Our target is PchC, the editing thioesterase of pyochelin biosynthesis in Pseudomonas aeruginosa. The site consists mainly of a loop and a neighbouring helical patch rich in hydrophobic side chains.

Here is the target: MSAAWVRPFRLTPMPRLRLACFPHAGGSASFFRSWSERLPPDIDLLALQYPGREDRFNEAPATRLEDLADGAALALRDFADAPLALFGHSLGAALAYETALRLESAGAPLRHLFVSAHPAPHRQRGGALHRGDEAALLEDVRRQGGASELLEDADLRALFLPILRADYQAIETYRRAQPIALGG

And here is our starting nanobody: QVQLQESGGGLVQAGGSLRLSCAASGSISNIYGRGWYRQAPGKEREFVATINGNGLTNYADSVKGRFTISRDNAKNTVYLQMNSLKPEDTAVYYCAVIKLEDVVYGKYKFYWGQGTQVTVSS

The predicted pose of the binder on its target:
């Protein structure tokens, strides 16, 4: 189970920090592969692989953000034997935040939380783009900086739109009451 | 290599139905998805319907509600049920298999059948 959720693009015995990266909506772990070339060699690089992506193509994608955070947190406990930081953008930011809450509750050390997105993690877009037309969904993805070669190629796009809709359902139905200060 | 065999094309009157089949053989591991694409004379190939390994489907707007994609994993076969056919559906229909060729770099490759002609007369 945990091996399915994490792709270690760099994993060393004694890193200064392990950086676990959460893909944006429609994205996959391979998006972060090239980051290993830009990070200092003593920084490990882990990427989250959500159900339905790449080598997890036979699994149904999650449509609840909480289910993604549960799986990610459980898997990342195996990597908390070194200082752990989480990174996320857009949907990945909300996931990283919810994962951080779960790891902290489990007593796993979390050094940093890096989020890159428009709204704070407790705010979400209350939209129905996941049920809307394709053009509106793609325009929103481009506006948030999440466009990719997979979504710009007309032949490939057809395969990834259902995944993108599941991701948007997860973020659009996500509700957060009050922000909780992280212990780090 | 993946080898694809389409069948089920032909001539049909407007309003009629056809069912296309496409069996896959050869190197069929890591198939991310399967689909049907079509190309009318003088036009670019266009998406018709896809089904992912997890069973999620997607349809072009022009065929939604009329066409249904389905699969039989035991036979490595994908189907396209085409109902309420229109002359505008006239095209060569291509079966496609989309493999994840490189998991580390996230690279996908299309494998195409030779196509089957569908002609819808008015």
């Amino acid at each position: 189970m945990s091996a399915a959720w994490v792709r270690p693009f760099r994993l060393t015995p004694m890193p200064r920090l392990r950086l676990a990266c959460f893909p944006h909506a429609g994205g996959s772990a391979s998006f972060f592969r090239s980051w290993s070339e830009r990070l200092p060699p003593d920084i490990d690089l882990l990427a989250l692989q959500y159900p339905g992506r790449e080598d997890r193509f036979n699994e149904a994608p999650a449509t609840r953000l909480e289910d993604l955070a549960d799986g990610a947190a459980l898997a990342l406990r195996d990597f908390a034997d070194a200082p752990l930081a989480l990174f996320g953008h857009s949907l990945g930011a909300a996931l990283a935040y919810e994962t951080a809450l779960r790891l902290e509750s489990a007593g796993a050390p979390l050094r940093h939380l890096f989020v890159s997105a428009h709204p704070a993690p407790h705010r979400q877009r209350g939209g129905a783009l996941h049920r809307g037309d394709e053009a509106a969904l793609l325009e929103d993805v481009r506006r948030q900086g999440g466009a990719s070669e997979l979504l710009e190629d007309a032949d490939l796009r057809a395969l990834f739109l259902p995944i993108l809709r599941a991701d948007y359902q997860a973020i659009e139905t996500y509700r957060r009451a009050q922000p909780i200060a992280l212990g780090g | 290599q993946v080898q694809l065999q389409e069948s089920g094309g032909g001539l049909v009157q407007a309003g009629g139905s056809l069912r296309l089949s496409c069996a896959a053989s050869g190197s069929i591991s890591n198939i991310y998805g399967r689909g049907w694409y079509r190309q009318a004379p003088g036009k670019e190939r266009e998406f018709v319907a896809t089904i992912n390994g997890n069973g999620l489907t997607n349809y072009a707007d022009s065929v939604k509600g009329r066409f249904t994609i389905s699969r039989d994993n035991a036979k490595n076969t994908v189907y396209l049920q085409m109902n309420s056919l229109k002359p505008e559906d006239t095209a060569v229909y291509y079966c496609a298999v989309i493999k994840l060729e490189d998991v580390v770099y996230g690279k996908y490759k299309f494998y195409w059948g030779q196509g089957t002609q569908v002609t819808v007369s008015s």

Numbering runs sequentially along each chain, with no antibody scheme. Nothing here is measured in a lab: every structure and every outcome is a computed prediction. Each mutant is built on the best design so far, which we call the parent sequence.

We begin with T50V and Y108N. In CDR2, T50 hydrogen-bonds to the backbone of target A158 and touches L159; in CDR3, Y108 lies against target L150, L156 and F160. This mutant is predicted to bind far more weakly than the parent sequence. It has no reliable bound structure, but losing either the threonine hydroxyl or the aromatic cover over a hydrophobic patch could be costly.

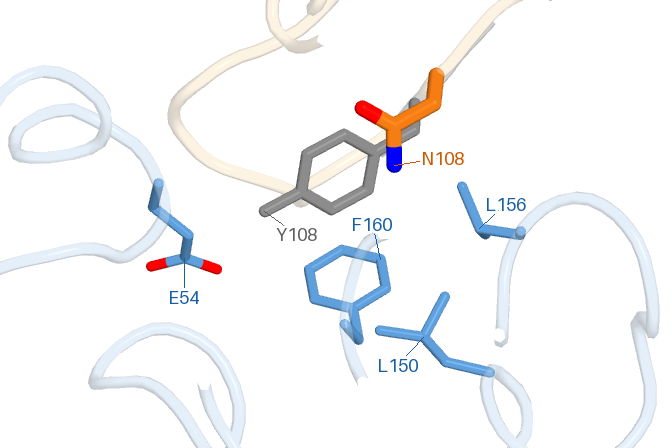
Y108N, with the old side chain gray, the new one orange, and target E54, L150, L156 and F160 blue. Each close-up shows one of several predicted models, with close polar atoms joined by dashes; only those that persist from model to model count as bonds in the text.

Next come G33F and Y105Q. Binder G33 grazes target L159, and Y105 rests against target R33. Predicted binding is much worse than that of the parent sequence. The mutant cannot be placed with confidence, so we can only suppose that phenylalanine finds too little room, or that the arginine loses a useful aromatic partner.

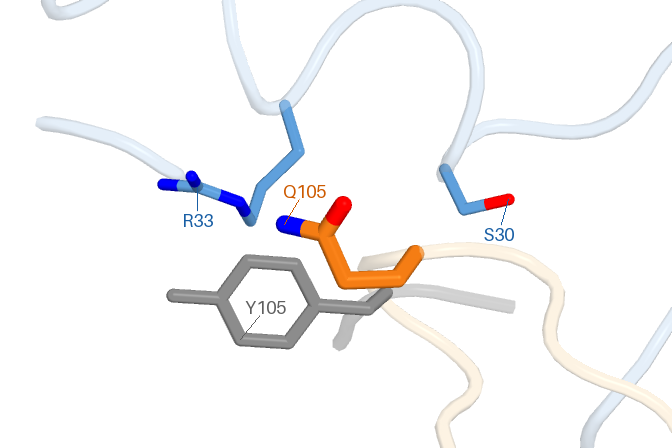
Y105Q, laid onto the parent's pose, with target S30 and R33.

Now take I31Y with Y108K. Binder I31 brushes target F57, while Y108 covers the hydrophobic patch. Once these mutations are made, the binder is expected to grip far more loosely than the parent sequence. No dependable pose emerges. A charged lysine seems a poor substitute for a ring among leucines, although the added bulk at binder position 31 may also matter.

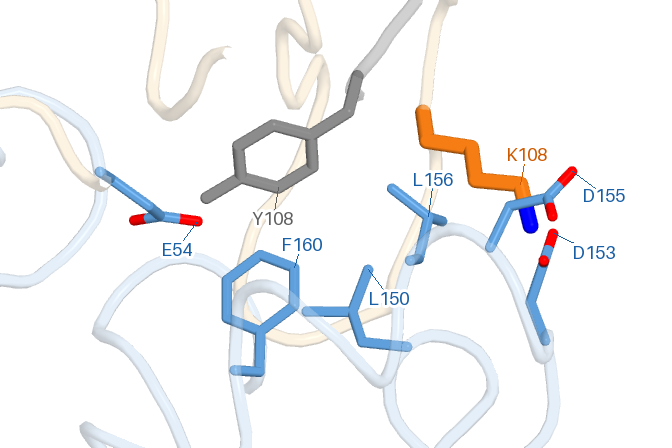
Y108K, superimposed on the parent's pose, with target residues including L150, L156 and F160.

What about N54K and L100I? Binder N54 lies along target N58, E59 and A60, hydrogen-bonding to the backbones of target F57 and E59, and L100 touches target E54. We get a binder predicted to be much weaker than the parent sequence. Its placement is uncertain, but lysine may be too long to reproduce asparagine's close fit to the loop.

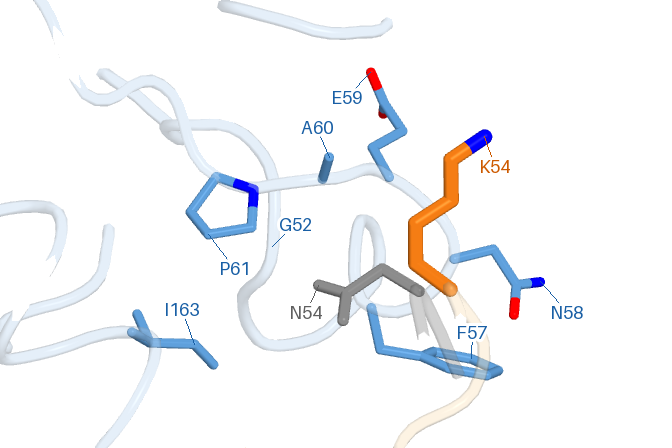
N54K beside the target loop from F57 to P61.

N54Q and L100G replace the same two residues facing the target loop. Computed binding is far worse than the parent's, again without a trustworthy structure. Glutamine keeps the amide, so its extra length could be the trouble, but glycine also removes a contact and may loosen CDR3.

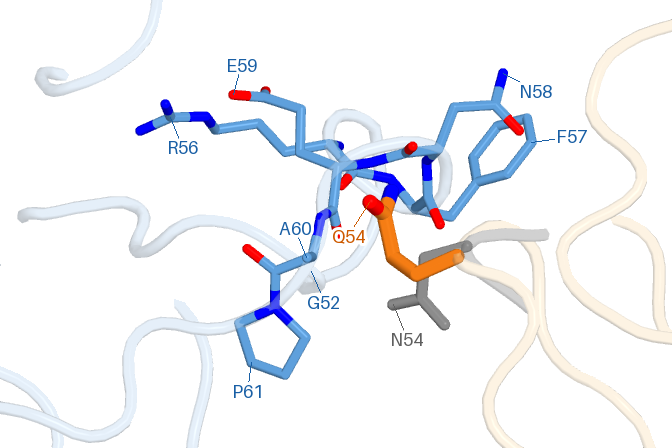
N54Q, overlaid on the parent's pose, with target G52 and R56 through P61.

Still working from the starting sequence, we come to G53A and F110L. Binder G53 only skims target F57 and N58, and F110 sits on target D155 and L156. With these mutations, the binder is predicted to grip more tightly than the parent sequence, and both are carried forward.

A53 now presses on target F57, while L110 keeps the old partners. Binder I98 gains target L156 and F160, and L100 gains target F57, though Y32 and N54 lose their hydrogen bonds to target G52 and F57, respectively. Better hydrophobic packing plausibly outweighs those losses.

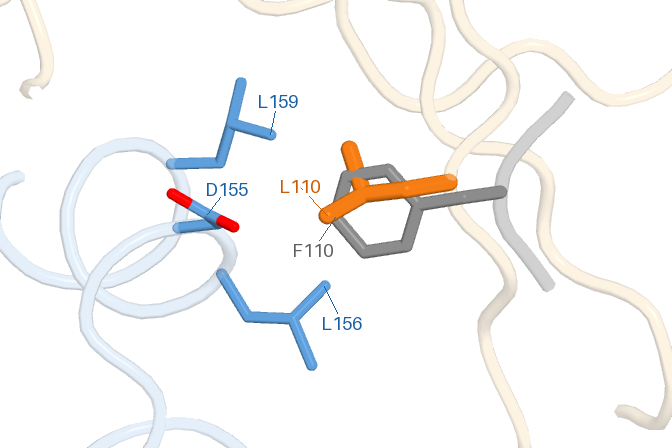
F110L with target D155, L156 and L159.

On this new parent we try I31L and Y108G. I31 lightly touches target F57; Y108 here contacts target L150 and F160 and hydrogen-bonds to the backbone of target E54. The mutant is modelled as binding far more weakly, with no convincing placement. All three replacements of Y108 have accompanied large losses, which suggests the tyrosine matters, though it has never been changed alone.

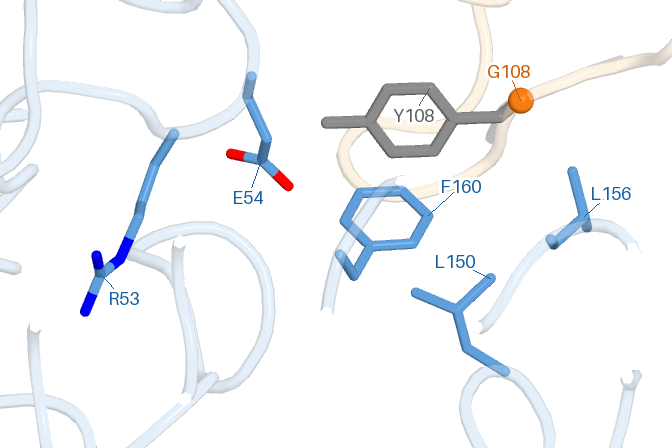
Y108G with target R53, E54, L150, L156 and F160.

Consider N58W and V103R. The binder's N58 hydrogen-bonds to the backbone of target A158 and touches P162, while V103 meets target D55. Predicted binding is much worse than that of the parent sequence. W58 touches both former partners without the hydrogen bond, and R103 scarcely reaches target S30. Binder T50 and N52 also lose their bonds to the target backbone, so the bulky ring may be displacing CDR2.

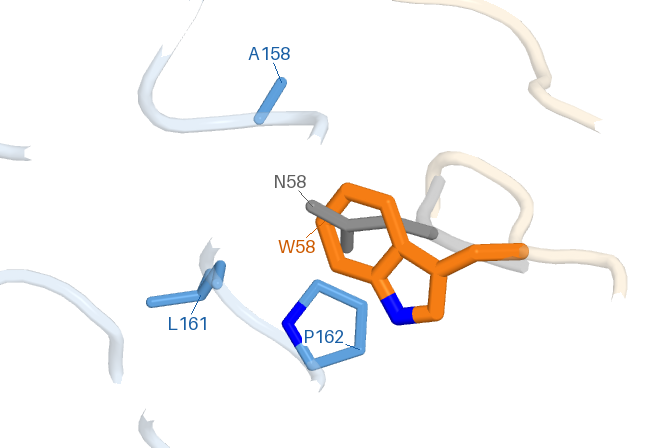
Binder mutation N58W with target A158, L161 and P162.

The next mutant pairs Y32L with N54D. In CDR1, Y32 contacts target F57, L159 and F160, and binder N54 still bonds to the backbone of target E59. We expect a far looser grip than the parent's. There is no reliable pose to inspect, but aspartate lacks the amide's hydrogen-bond donor and would put negative charge beside an acidic loop.

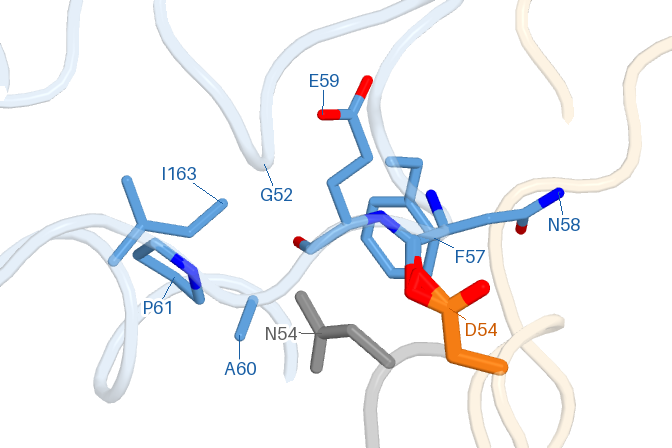
N54D with target residues including F57, N58, E59 and A60.

Now for E101I and V104D, both in CDR3. E101 has no steady partner on the target, and V104 leans on target R33. This binder is predicted to bind more strongly than the parent sequence, so we keep both mutations. I101 likewise makes no steady contact, D104 just brushes target R7, F9, S30 and R33, and L100 loses target F57. The contacts do not explain the gain, though attraction between the aspartate and the two arginines might.

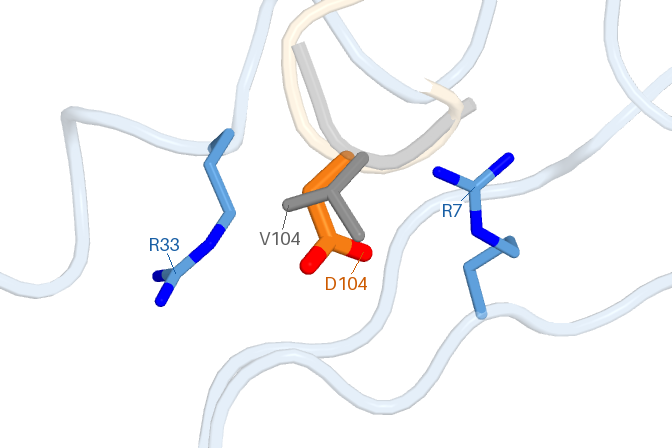
V104D with target R7 and R33.

We turn to N58V and I98F. Binder N58 bonds to the backbone of target A158, and I98 nestles against target L156, L159 and F160. Computed binding is worse than the parent's. V58 touches target A158 and P162 without that bond, F98 loses target F160, and binder T50 loses its hydrogen bond too. Either the missing amide or an oversized ring could be responsible.

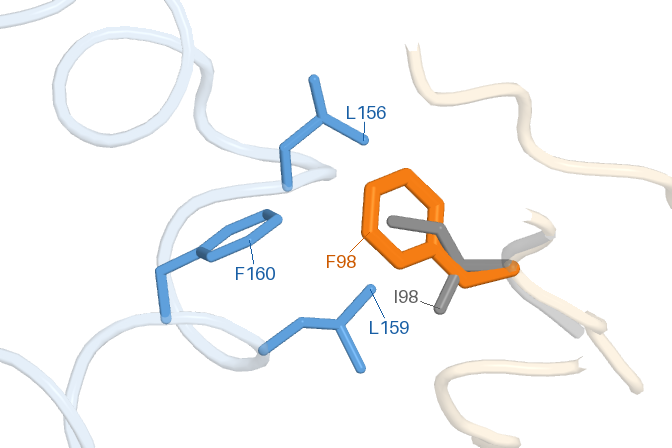
I98F with target L156, L159 and F160.

N58L and Y105S replace that same binder asparagine and the tyrosine lying against target R33. The predicted grip is looser than that of the parent sequence. L58 touches target A158 and L161 with no hydrogen bond, and S105 hardly reaches target S30 and R33. Hydrophobic contact may not make up for the amide, and serine is probably too short to cover the arginine.

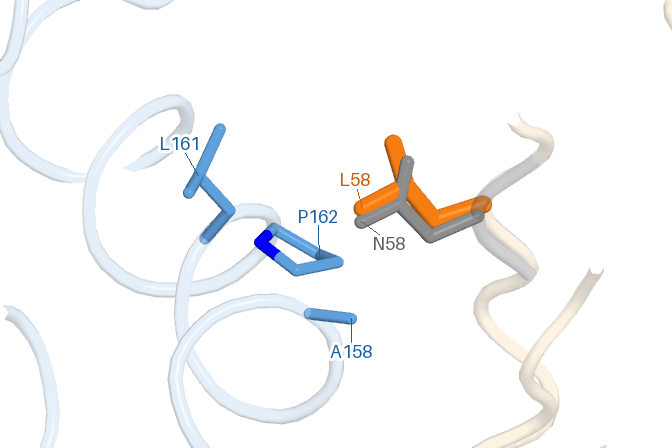
Binder mutation N58L with target A158, L161 and P162.

Within CDR2, we try A53V and L56N. A53 touches target F57, and L56 spans target P61 and P162. This mutant is predicted to bind much more weakly than the parent sequence. V53 adds contact with target N58, but N56 loses target P61, binder N52 loses its bond to target L159, and N54 slips off target N58 and E59. Perhaps valine crowds the loop, or asparagine suits the prolines poorly.

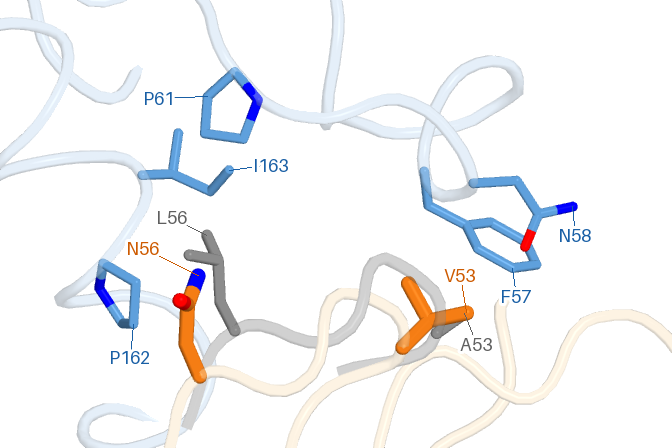
L56N and A53V with target F57, N58, P61, P162 and I163.

Here are Y105R and G106S. Y105 lies against target R33, while G106 grazes target S30 and E54. Modelled binding is worse than the parent's. S106 gains a hydrogen bond to target E54, but R105 brings positive charge up against target R33, and binder V103 loses a backbone hydrogen bond to target R7. Repulsion and that lost bond likely outweigh the new one.

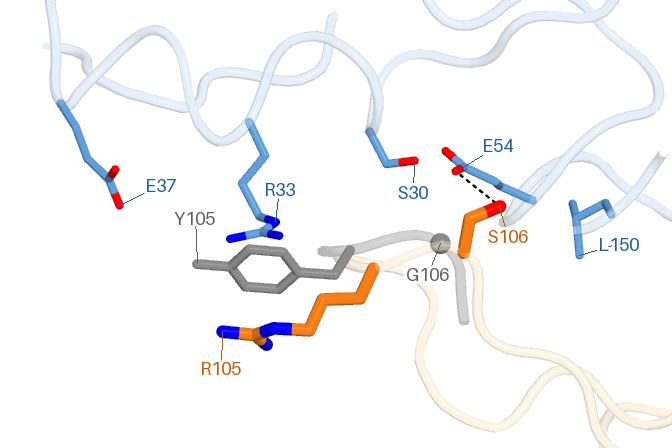
Y105R and G106S with target residues including S30, R33 and E54.

Now take Y32A and I98L. Both old residues touch target L159 and F160, with Y32 also reaching target F57 and I98 reaching target L156. Once these mutations are made, the binder is expected to grip more tightly than the parent sequence, and we keep both.

A32 retains only target F57, and L98 holds target L159 and F160. Elsewhere, T50 gains packing against target A158 and L100 against target F57, while V103 leaves target D55. Removing the large ring may let its neighbours settle closer, though we cannot separate that from the leucine's effect.

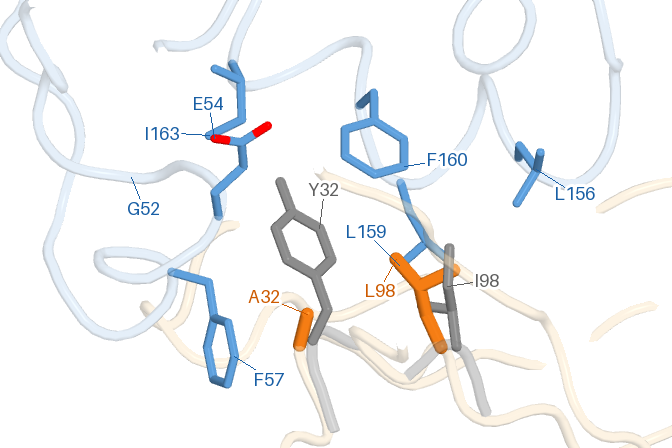
Y32A and I98L with target residues including F57, L156, L159 and F160.

That mutant is our best design, predicted to bind far better than the start, with a confidently modelled interface. It carries Y32A, G53A, I98L, E101I, V104D and F110L.

Its sequence is: QVQLQESGGGLVQAGGSLRLSCAASGSISNIAGRGWYRQAPGKEREFVATINANGLTNYADSVKGRFTISRDNAKNTVYLQMNSLKPEDTAVYYCAVLKLIDVDYGKYKLYWGQGTQVTVSS

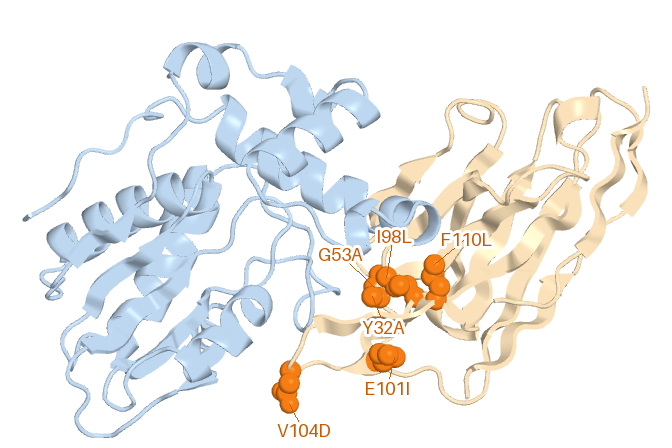
The whole final complex, with the target pale blue, the binder pale orange, and side chains that differ from the start as orange spheres.

So what does PchC want from a binder? In and around CDR2, the predictions favor short polar side chains that bond to its backbone: binder T50 and N58 to target A158, N52 to target L159, and N54 to target E59. Beside them, they favor leucine at binder position 56 across target P61 and P162, and alanines at 32 and 53 against target F57.

In CDR3, they favor leucines at 98 and 110 on the helical patch and at 100 on the loop, with Y108 bridging those two surfaces and Y105 against target R33. An aspartate at binder position 104 appears welcome near the target's arginines. The framework contributes too, through contacts we have not varied: Y37 hydrogen-bonds to target D155, R45 forms a salt bridge with it, and F47 touches target A158.

The predictions argue against replacing either of those CDR3 tyrosines or the binder's N54 and N58, against extra bulk at 53 or 98, and against positive charge near target R33. Because every mutation came with a partner, each of these preferences remains an inference.